Designing a minibinder against a pyridoxamine 5'-phosphate oxidase putative domain-containing protein

A phenylalanine supplied the only aromatic side chain at this site on the target, a pyridoxamine 5'-phosphate oxidase putative domain-containing protein. It sat in a helical stretch near two prolines, with loops rich in charged residues nearby.

Target sequence: MSEEIGPRLPPPLQFELGTLEDDASPAQALLLITVDADGMPRLAVMSRAELSAPDRAHLMVAASAASRTCENLRRSGQAAIWCVLDAAAYTIRAAAQESQSAKDPALRTFELTITSVLRDFQAQAPMTAGPTYRRMGLT

Starting binder, 68 residues: MEDLLEKVKSADFDDDDELRAKLKFKTADGRRKRFEVTNVTKEEILEGIEYMLKKYGVESATMEISKN

Every structure and outcome here came from computational prediction, and none was measured. Each step was built on the best design so far, called the reference, and compared with it. The first reference was the starting binder, which had no reliable modelled placement on the target.

Step 1. Met1His/Gly48Ile came out far ahead in the prediction and became the reference. The binder now had a defined position, with Ile48 in its second helix resting against target Pro11, Gln14 and Phe15. His1 made no lasting contact. Isoleucine offers nonpolar bulk where glycine has none and is more comfortable in a helix, making it the likelier contributor, although the substitutions were not separated.

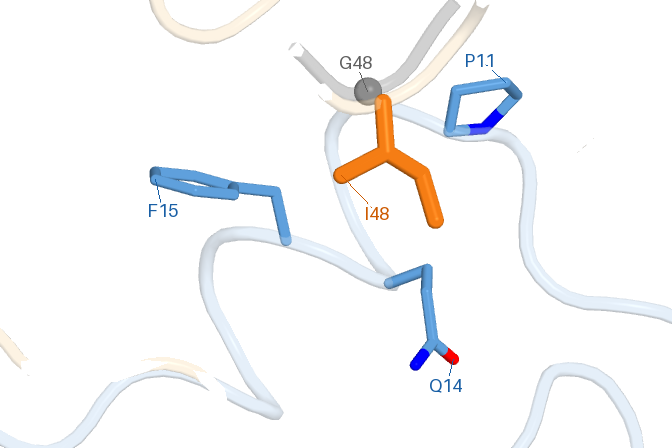
Gly48Ile beside target Pro11, Gln14 and Phe15, with the old side chain in gray, the new one in orange and target residues in blue. Throughout, dashed lines are the polar contacts of just the one model drawn; the description keeps to bonds found in a majority of the models.

Step 2. Glu44Gln/Glu47Leu ranked worse and was dropped. In the binder's second helix, Glu44 had formed salt bridges with target Arg8 and Arg56, and Glu47 with Arg56. Gln44 still lay against Arg56 and Leu47 against Pro11, but the charge pairing was gone, and binder Phe35 lost contact with target Gln14. Removing both acids from a basic patch plausibly explained the decline.

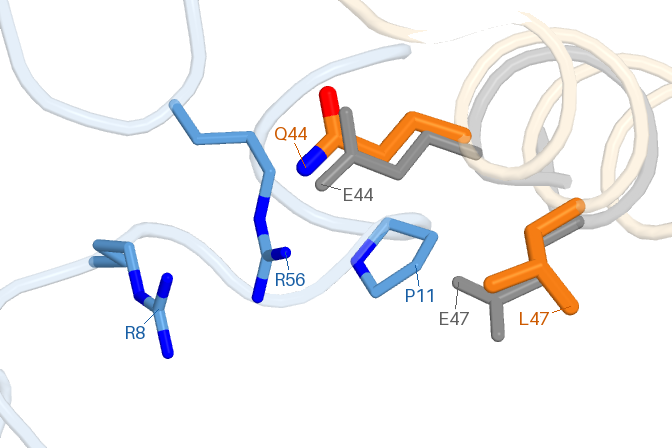
Glu44Gln/Glu47Leu with target Arg8, Pro11 and Arg56.

Step 3. With Val37Ser/Glu44Asp the modelled interface improved greatly, and this became the reference. Val37, on the binder's second strand, had only grazed the target, whereas Ser37 hydrogen-bonded to target Gln14. The shorter Asp44 gave up target Arg8 but kept the Arg56 salt bridge and settled against Pro11, while binder Glu47 reached target Pro12. Either the added hydroxyl or the more compact acid could have been responsible.

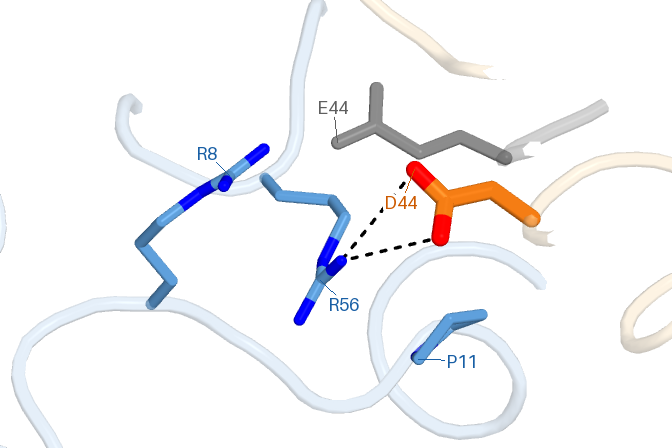
Glu44Asp with target Arg8, Pro11 and Arg56.

Step 4. Asn39Tyr/Tyr51Gly was a much poorer predicted binder and was discarded. On the binder's second strand, Tyr39 lost the hydrogen bond that Asn39 had made to target Asp55. In the helix, Tyr51 had covered target Pro12, Phe15 and Glu16 and hydrogen-bonded to the last, while Gly51 made no stable contact. Binder Lys55 and Tyr56 also lost polar links to target Asp86 and Glu16, respectively. Glycine may have both bared the surface and loosened the helix.

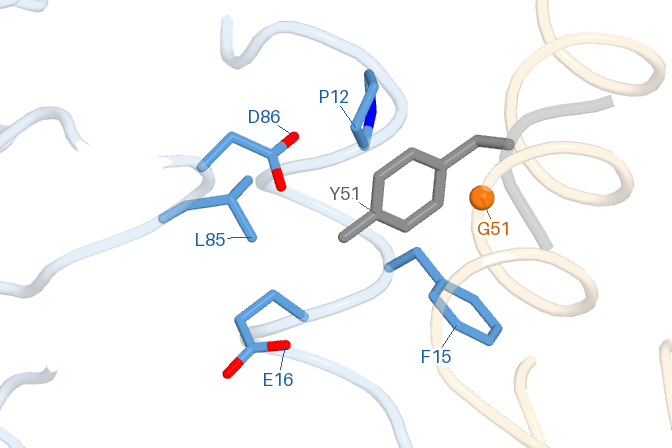
Tyr51Gly with target Pro12, Phe15, Glu16, Leu85 and Asp86.

Step 5. Glu36Gln/Tyr51Leu/Met52Gly fell far behind in the prediction and was not kept. The binder could no longer be placed with confidence. Its Glu36 had only skimmed target Ala53 and Pro54, but Tyr51 and Met52 had both lain against target Phe15. Disturbing that nonpolar cover while putting glycine into the helix was a reasonable suspect.

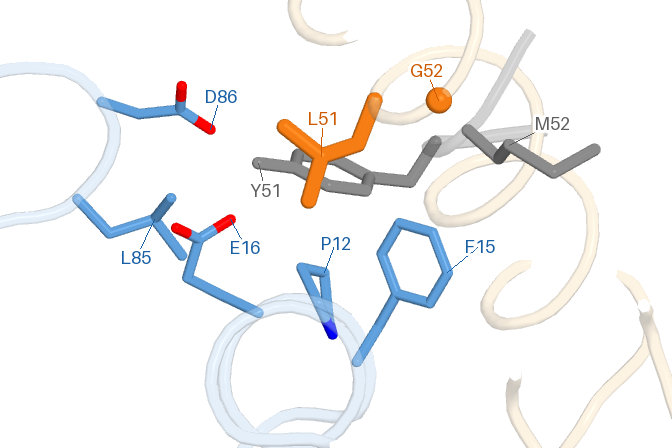
Tyr51Leu/Met52Gly with target Pro12, Phe15, Glu16, Leu85 and Asp86.

Step 6. Phe25Glu/Arg34Asn ranked far worse, leaving the reference unchanged. Again no dependable placement emerged. Phe25, on the binder's first strand, had contacted target Phe15 and Thr19, while Arg34 on the second had lain against target Leu20 and paired with its backbone. A carboxylate is a poor substitute for a ring against a nonpolar surface, and asparagine is less suited to strands, so both may have hurt.

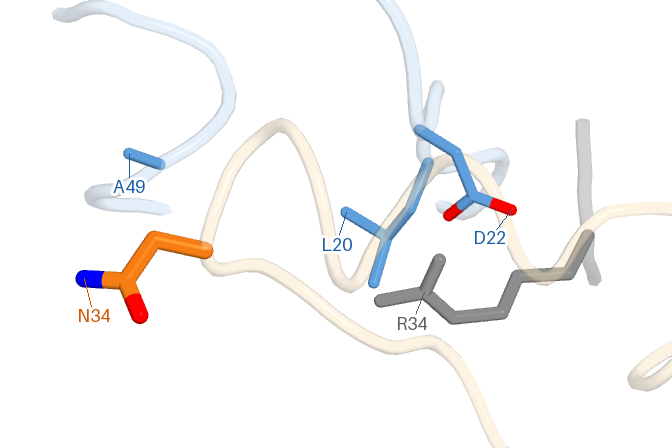
Arg34Asn laid onto the earlier design's pose, with target Leu20, Asp22 and Ala49.

Step 7. Ala28Lys/Lys33Tyr/Tyr51Ala was predicted to bind more tightly and became the reference. Binder loop position 28 had no persistent contact before or after. Tyr33 lay on target Thr19 and Glu21 as lysine had, without the Glu21 salt bridge. Ala51 still touched target Pro12 and Phe15 but relinquished Glu16. Binder Arg32 and Asp44 gained packing against target Asp22 and Arg56, respectively, while several contacts from the second helix and Tyr56 lapsed and Arg31 approached the like-charged target Arg135. The credit could not be divided, but position 51 evidently did not require a ring. Unlike glycine, alanine keeps a methyl group and favors a helix.

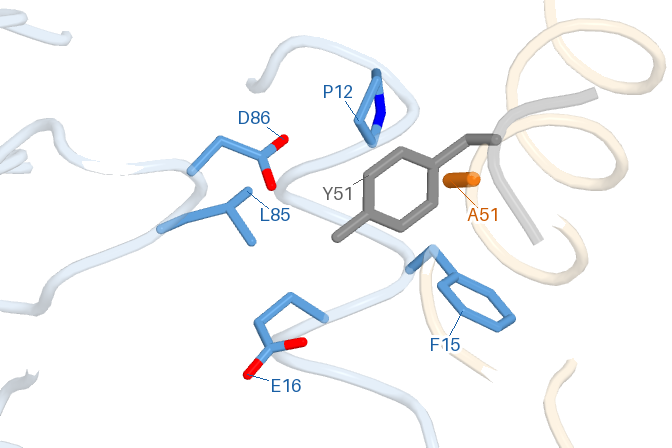
Tyr51Ala with target Pro12, Phe15, Glu16, Leu85 and Asp86.

Step 8. The modelled interface deteriorated with Arg34Tyr/Asp44Asn, which was set aside. Tyr34 preserved the backbone hydrogen bond with target Leu20 but lost arginine's packing there and its salt bridge to target Asp22. Asn44 reduced the salt bridge with target Arg56 to a hydrogen bond. Binder Val40 gained contact with Arg56, but Thr38 and Asn39 lost hydrogen bonds to target Pro54 and Asp55. Each substitution removed a complementary charge, a plausible cost.

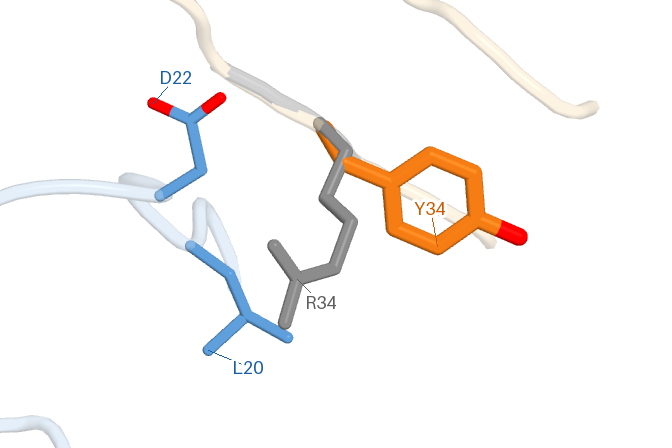
Arg34Tyr with target Leu20 and Asp22.

Step 9. Thr38Glu/Val40Ile was predicted to bind much more weakly and was rejected. On the binder's second strand, Glu38 kept the backbone pairing with target Pro54 but lost threonine's side-chain hydrogen bond to that backbone. Ile40, like valine, was marginal to the interface. Farther away, binder Arg31 moved toward target Ser25 and Pro26, and Phe25 left target Thr19. An acid near target Asp55 may have been unwelcome, though the cause was not isolated.

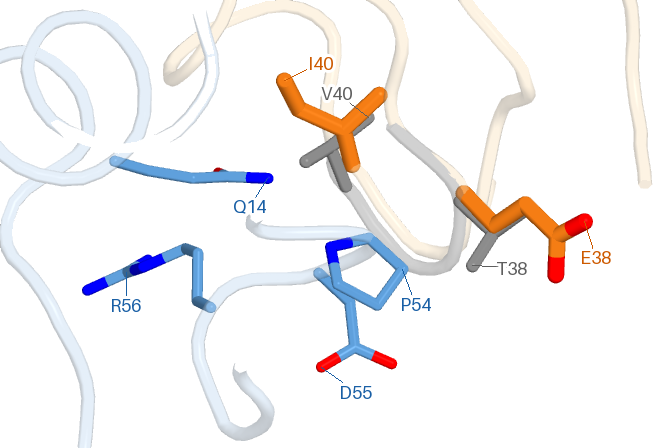
Thr38Glu/Val40Ile with target Gln14, Pro54, Asp55 and Arg56.

Step 10. Arg34Ala/Lys55Ile came out far behind in the prediction and was not carried forward. The binder shifted: Ala34 paired with the backbone of target Thr19 instead of Leu20, and the Asp22 salt bridge vanished. In the helix, Ile55 traded lysine's salt bridge with target Glu16 for packing against Leu85 and Asp86. Binder Arg31 also lost target Glu21. New contacts with target Phe15 apparently did not compensate for the slipped strand and lost charge pairs.

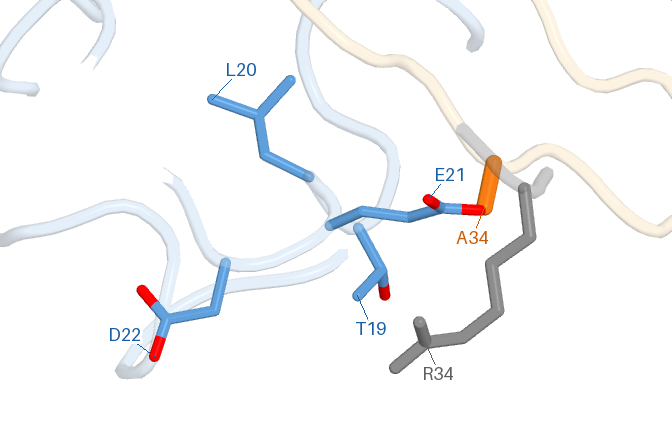
Arg34Ala with target Thr19, Leu20, Glu21 and Asp22.

Step 11. Glu18Leu/Thr38Gly ranked far worse, so the reference stood. Binder loop position 18 had no regular target contact with either side chain. Gly38 retained the backbone pairing with target Pro54 and lost only the hydroxyl's hydrogen bond. These small contact changes did not explain so large a decline.

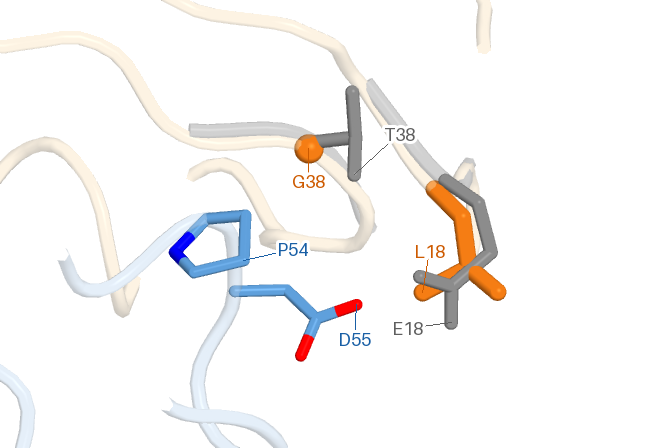
Thr38Gly/Glu18Leu, with target Pro54 and Asp55 drawn.

Step 12. Tyr33Gln/Ile48Leu made a far poorer predicted binder and was dropped. The binder moved, with Gln33 leaving target Thr19 and Glu21 to contact Leu20 and hydrogen-bond to its backbone. Leu48 kept target Pro11 but lost Phe15. Binder Arg31 switched from target Glu21 to Asp23, and binder Asp29 came close to another acid, target Asp22. The tyrosine ring and the isoleucine may both have helped to seat the binder.

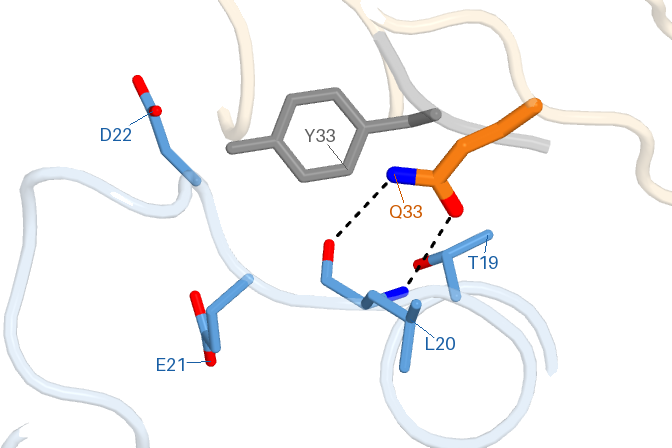
Tyr33Gln with target Thr19, Leu20, Glu21 and Asp22.

Step 13. Tyr33Asn/Thr38Ile was predicted to bind more weakly and was not retained. The shorter Asn33 touched target Thr19 but no longer Glu21, and binder Arg31 lost Glu21 too. Ile38 lay against target Asp55 without either hydrogen bond to Pro54. New hydrogen bonds from binder Glu36 and Asn39 to target Gln14 and Arg8 seemingly failed to offset losses at both ends of the strand.

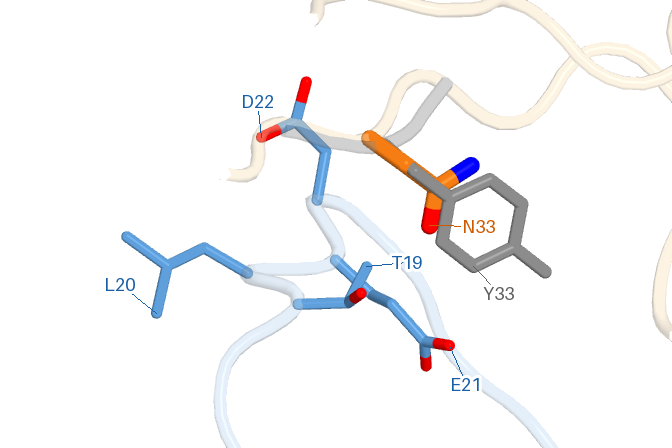
Tyr33Asn with target Thr19, Leu20, Glu21 and Asp22.

Step 14. Ser10Asn/Thr38Gly/Glu47Gln came out about level in the prediction, and the reference was kept. Position 10, in the binder's first helix, made no sustained contact. Gln47 lay on target Pro11 as glutamate had, and Gly38 again kept the backbone pairing with target Pro54. Neither the hydroxyl at 38 nor the charge at 47 appeared essential here. This cast suspicion on Glu18Leu in step 11, perhaps through an effect on the binder's fold.

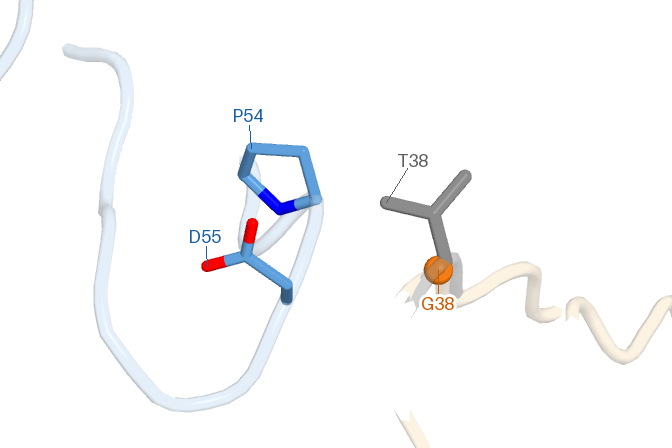
Thr38Gly with target Pro54 and Asp55.

Step 15. With Arg31Gln/Lys55Tyr the modelled interface deteriorated sharply, and both were discarded. Gln31, on the binder's second strand, touched target Ser25 in place of arginine's packing and salt bridge with Glu21. Tyr55 contacted target Leu85 and Asp86 but gave up the Glu16 salt bridge. The original side chains had sat near target Arg135 and Arg48, respectively, yet pairing with the acids seemed to outweigh any repulsion.

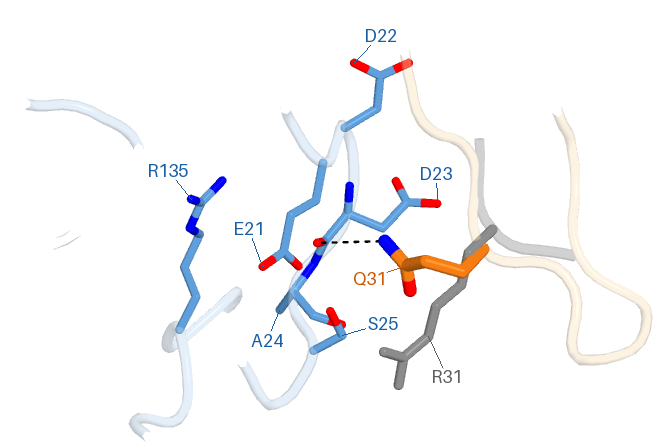
Arg31Gln with target Glu21, Asp22, Asp23, Ser25 and Arg135.

Step 16. Arg31Asn/Glu47Ile ranked far worse and was set aside. Asn31 lost target Glu21 and merely brushed Asp23 and Ser25. Ile47 added target Pro12 to its Pro11 contact, but binder Asn39 lost its hydrogen bond to target Asp55, and Asp44 its packing against Arg56. The result again suggested that position 31 benefited from a long, basic side chain, although isoleucine may have shared the blame.

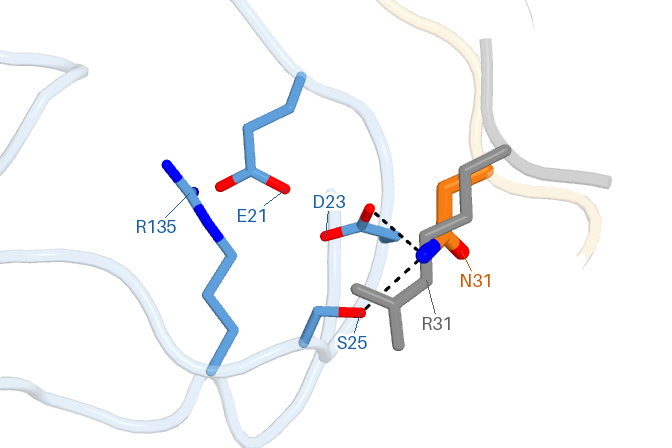
Arg31Asn with target Glu21, Asp23, Ser25 and Arg135.

Step 17. Arg34Val/Ser37Arg finished far behind in the prediction and was rejected. The binder had no trustworthy placement. Valine could not reproduce Arg34's salt bridge to target Asp22, and arginine may have been too large for the space where Ser37 had hydrogen-bonded to target Gln14.

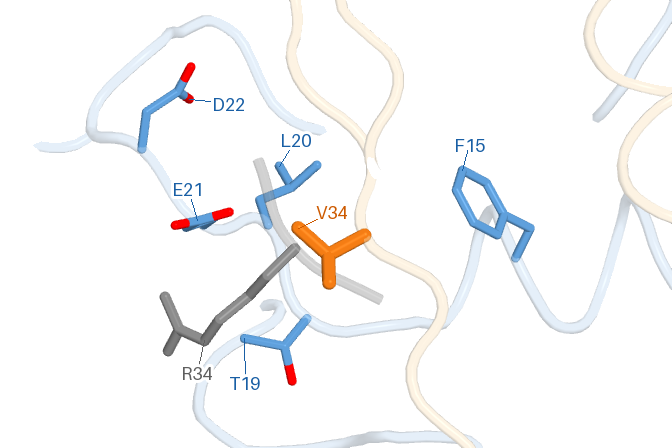
Arg34Val with target Phe15, Thr19, Leu20, Glu21 and Asp22.

Step 18. Glu47Leu/Ile48Leu was a much poorer predicted binder, and the reference held. Leu47 still touched target Pro11, and Leu48 both Pro11 and Phe15. Elsewhere, binder Arg31 simply moved away from target Arg135. The contacts left the decline unexplained, though isoleucine's branching may have fitted this surface better than leucine's.

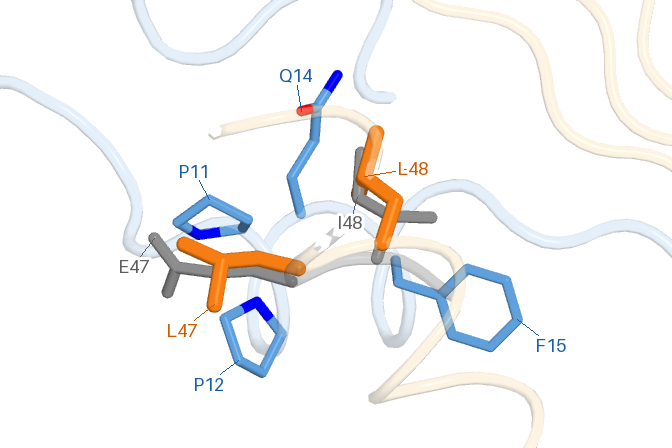
Ile48Leu/Glu47Leu with target Pro11, Pro12, Gln14 and Phe15.

Step 19. Leu23Glu/Tyr56His was predicted to bind far more weakly and was not kept. Glu23, on the binder's first strand, only grazed target Phe15, as leucine had, and His56 in the loop after the second helix still lay against that ring. Binder Arg31 and Arg32, however, lost packing with target Glu21 and Asp22. More polar surroundings for Phe15, or a disturbed binder core, could have accounted for it.

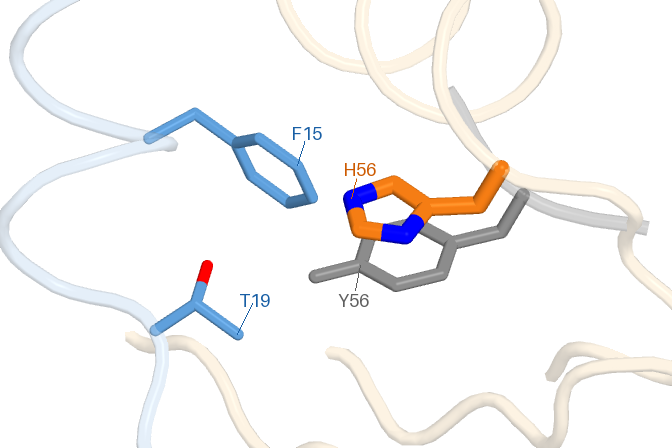
Tyr56His with target Phe15 and Thr19.

The best design overall was the reference from step 7, carrying Met1His/Ala28Lys/Lys33Tyr/Val37Ser/Glu44Asp/Gly48Ile/Tyr51Ala. It ranked far better than the start and had a confidently predicted interface.

Final binder: HEDLLEKVKSADFDDDDELRAKLKFKTKDGRRYRFESTNVTKEDILEIIEAMLKKYGVESATMEISKN

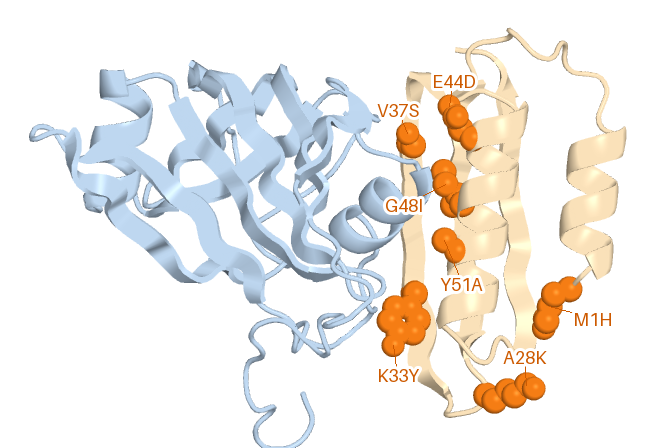
The whole final complex, with the target in pale blue, the binder in pale orange and side chains that differ from the start as orange spheres.

The predictions favored a nonpolar cover for target Phe15 and the neighboring prolines, supplied by binder Phe25, Phe35, Ile48, Ala51, Met52 and Tyr56. Alongside it, they favored a binder strand paired with the target backbone at Leu20, Asp22 and Pro54, with Tyr33 over target Thr19 and Glu21, a small hydrogen-bonding Ser37 at target Gln14, and Asn39 at target Asp55. They also favored complementary charges: binder Arg31, Arg34, Lys54 and Lys55 met target Glu21, Asp22, Asp86 and Glu16, respectively, and binder Asp44 met target Arg56.

The changes to avoid, by the same predictions, were neutralizing binder positions 31, 34, 44 or 55, putting glycine in the contacting helix, and adding polar groups around target Phe15. Leucine at binder position 48, aliphatic residues at 47, amides at 33 and bulkier side chains at 37 to 39 also appeared only in poorer predicted binders. Since every substitution came with others, these preferences remained inferences from combinations.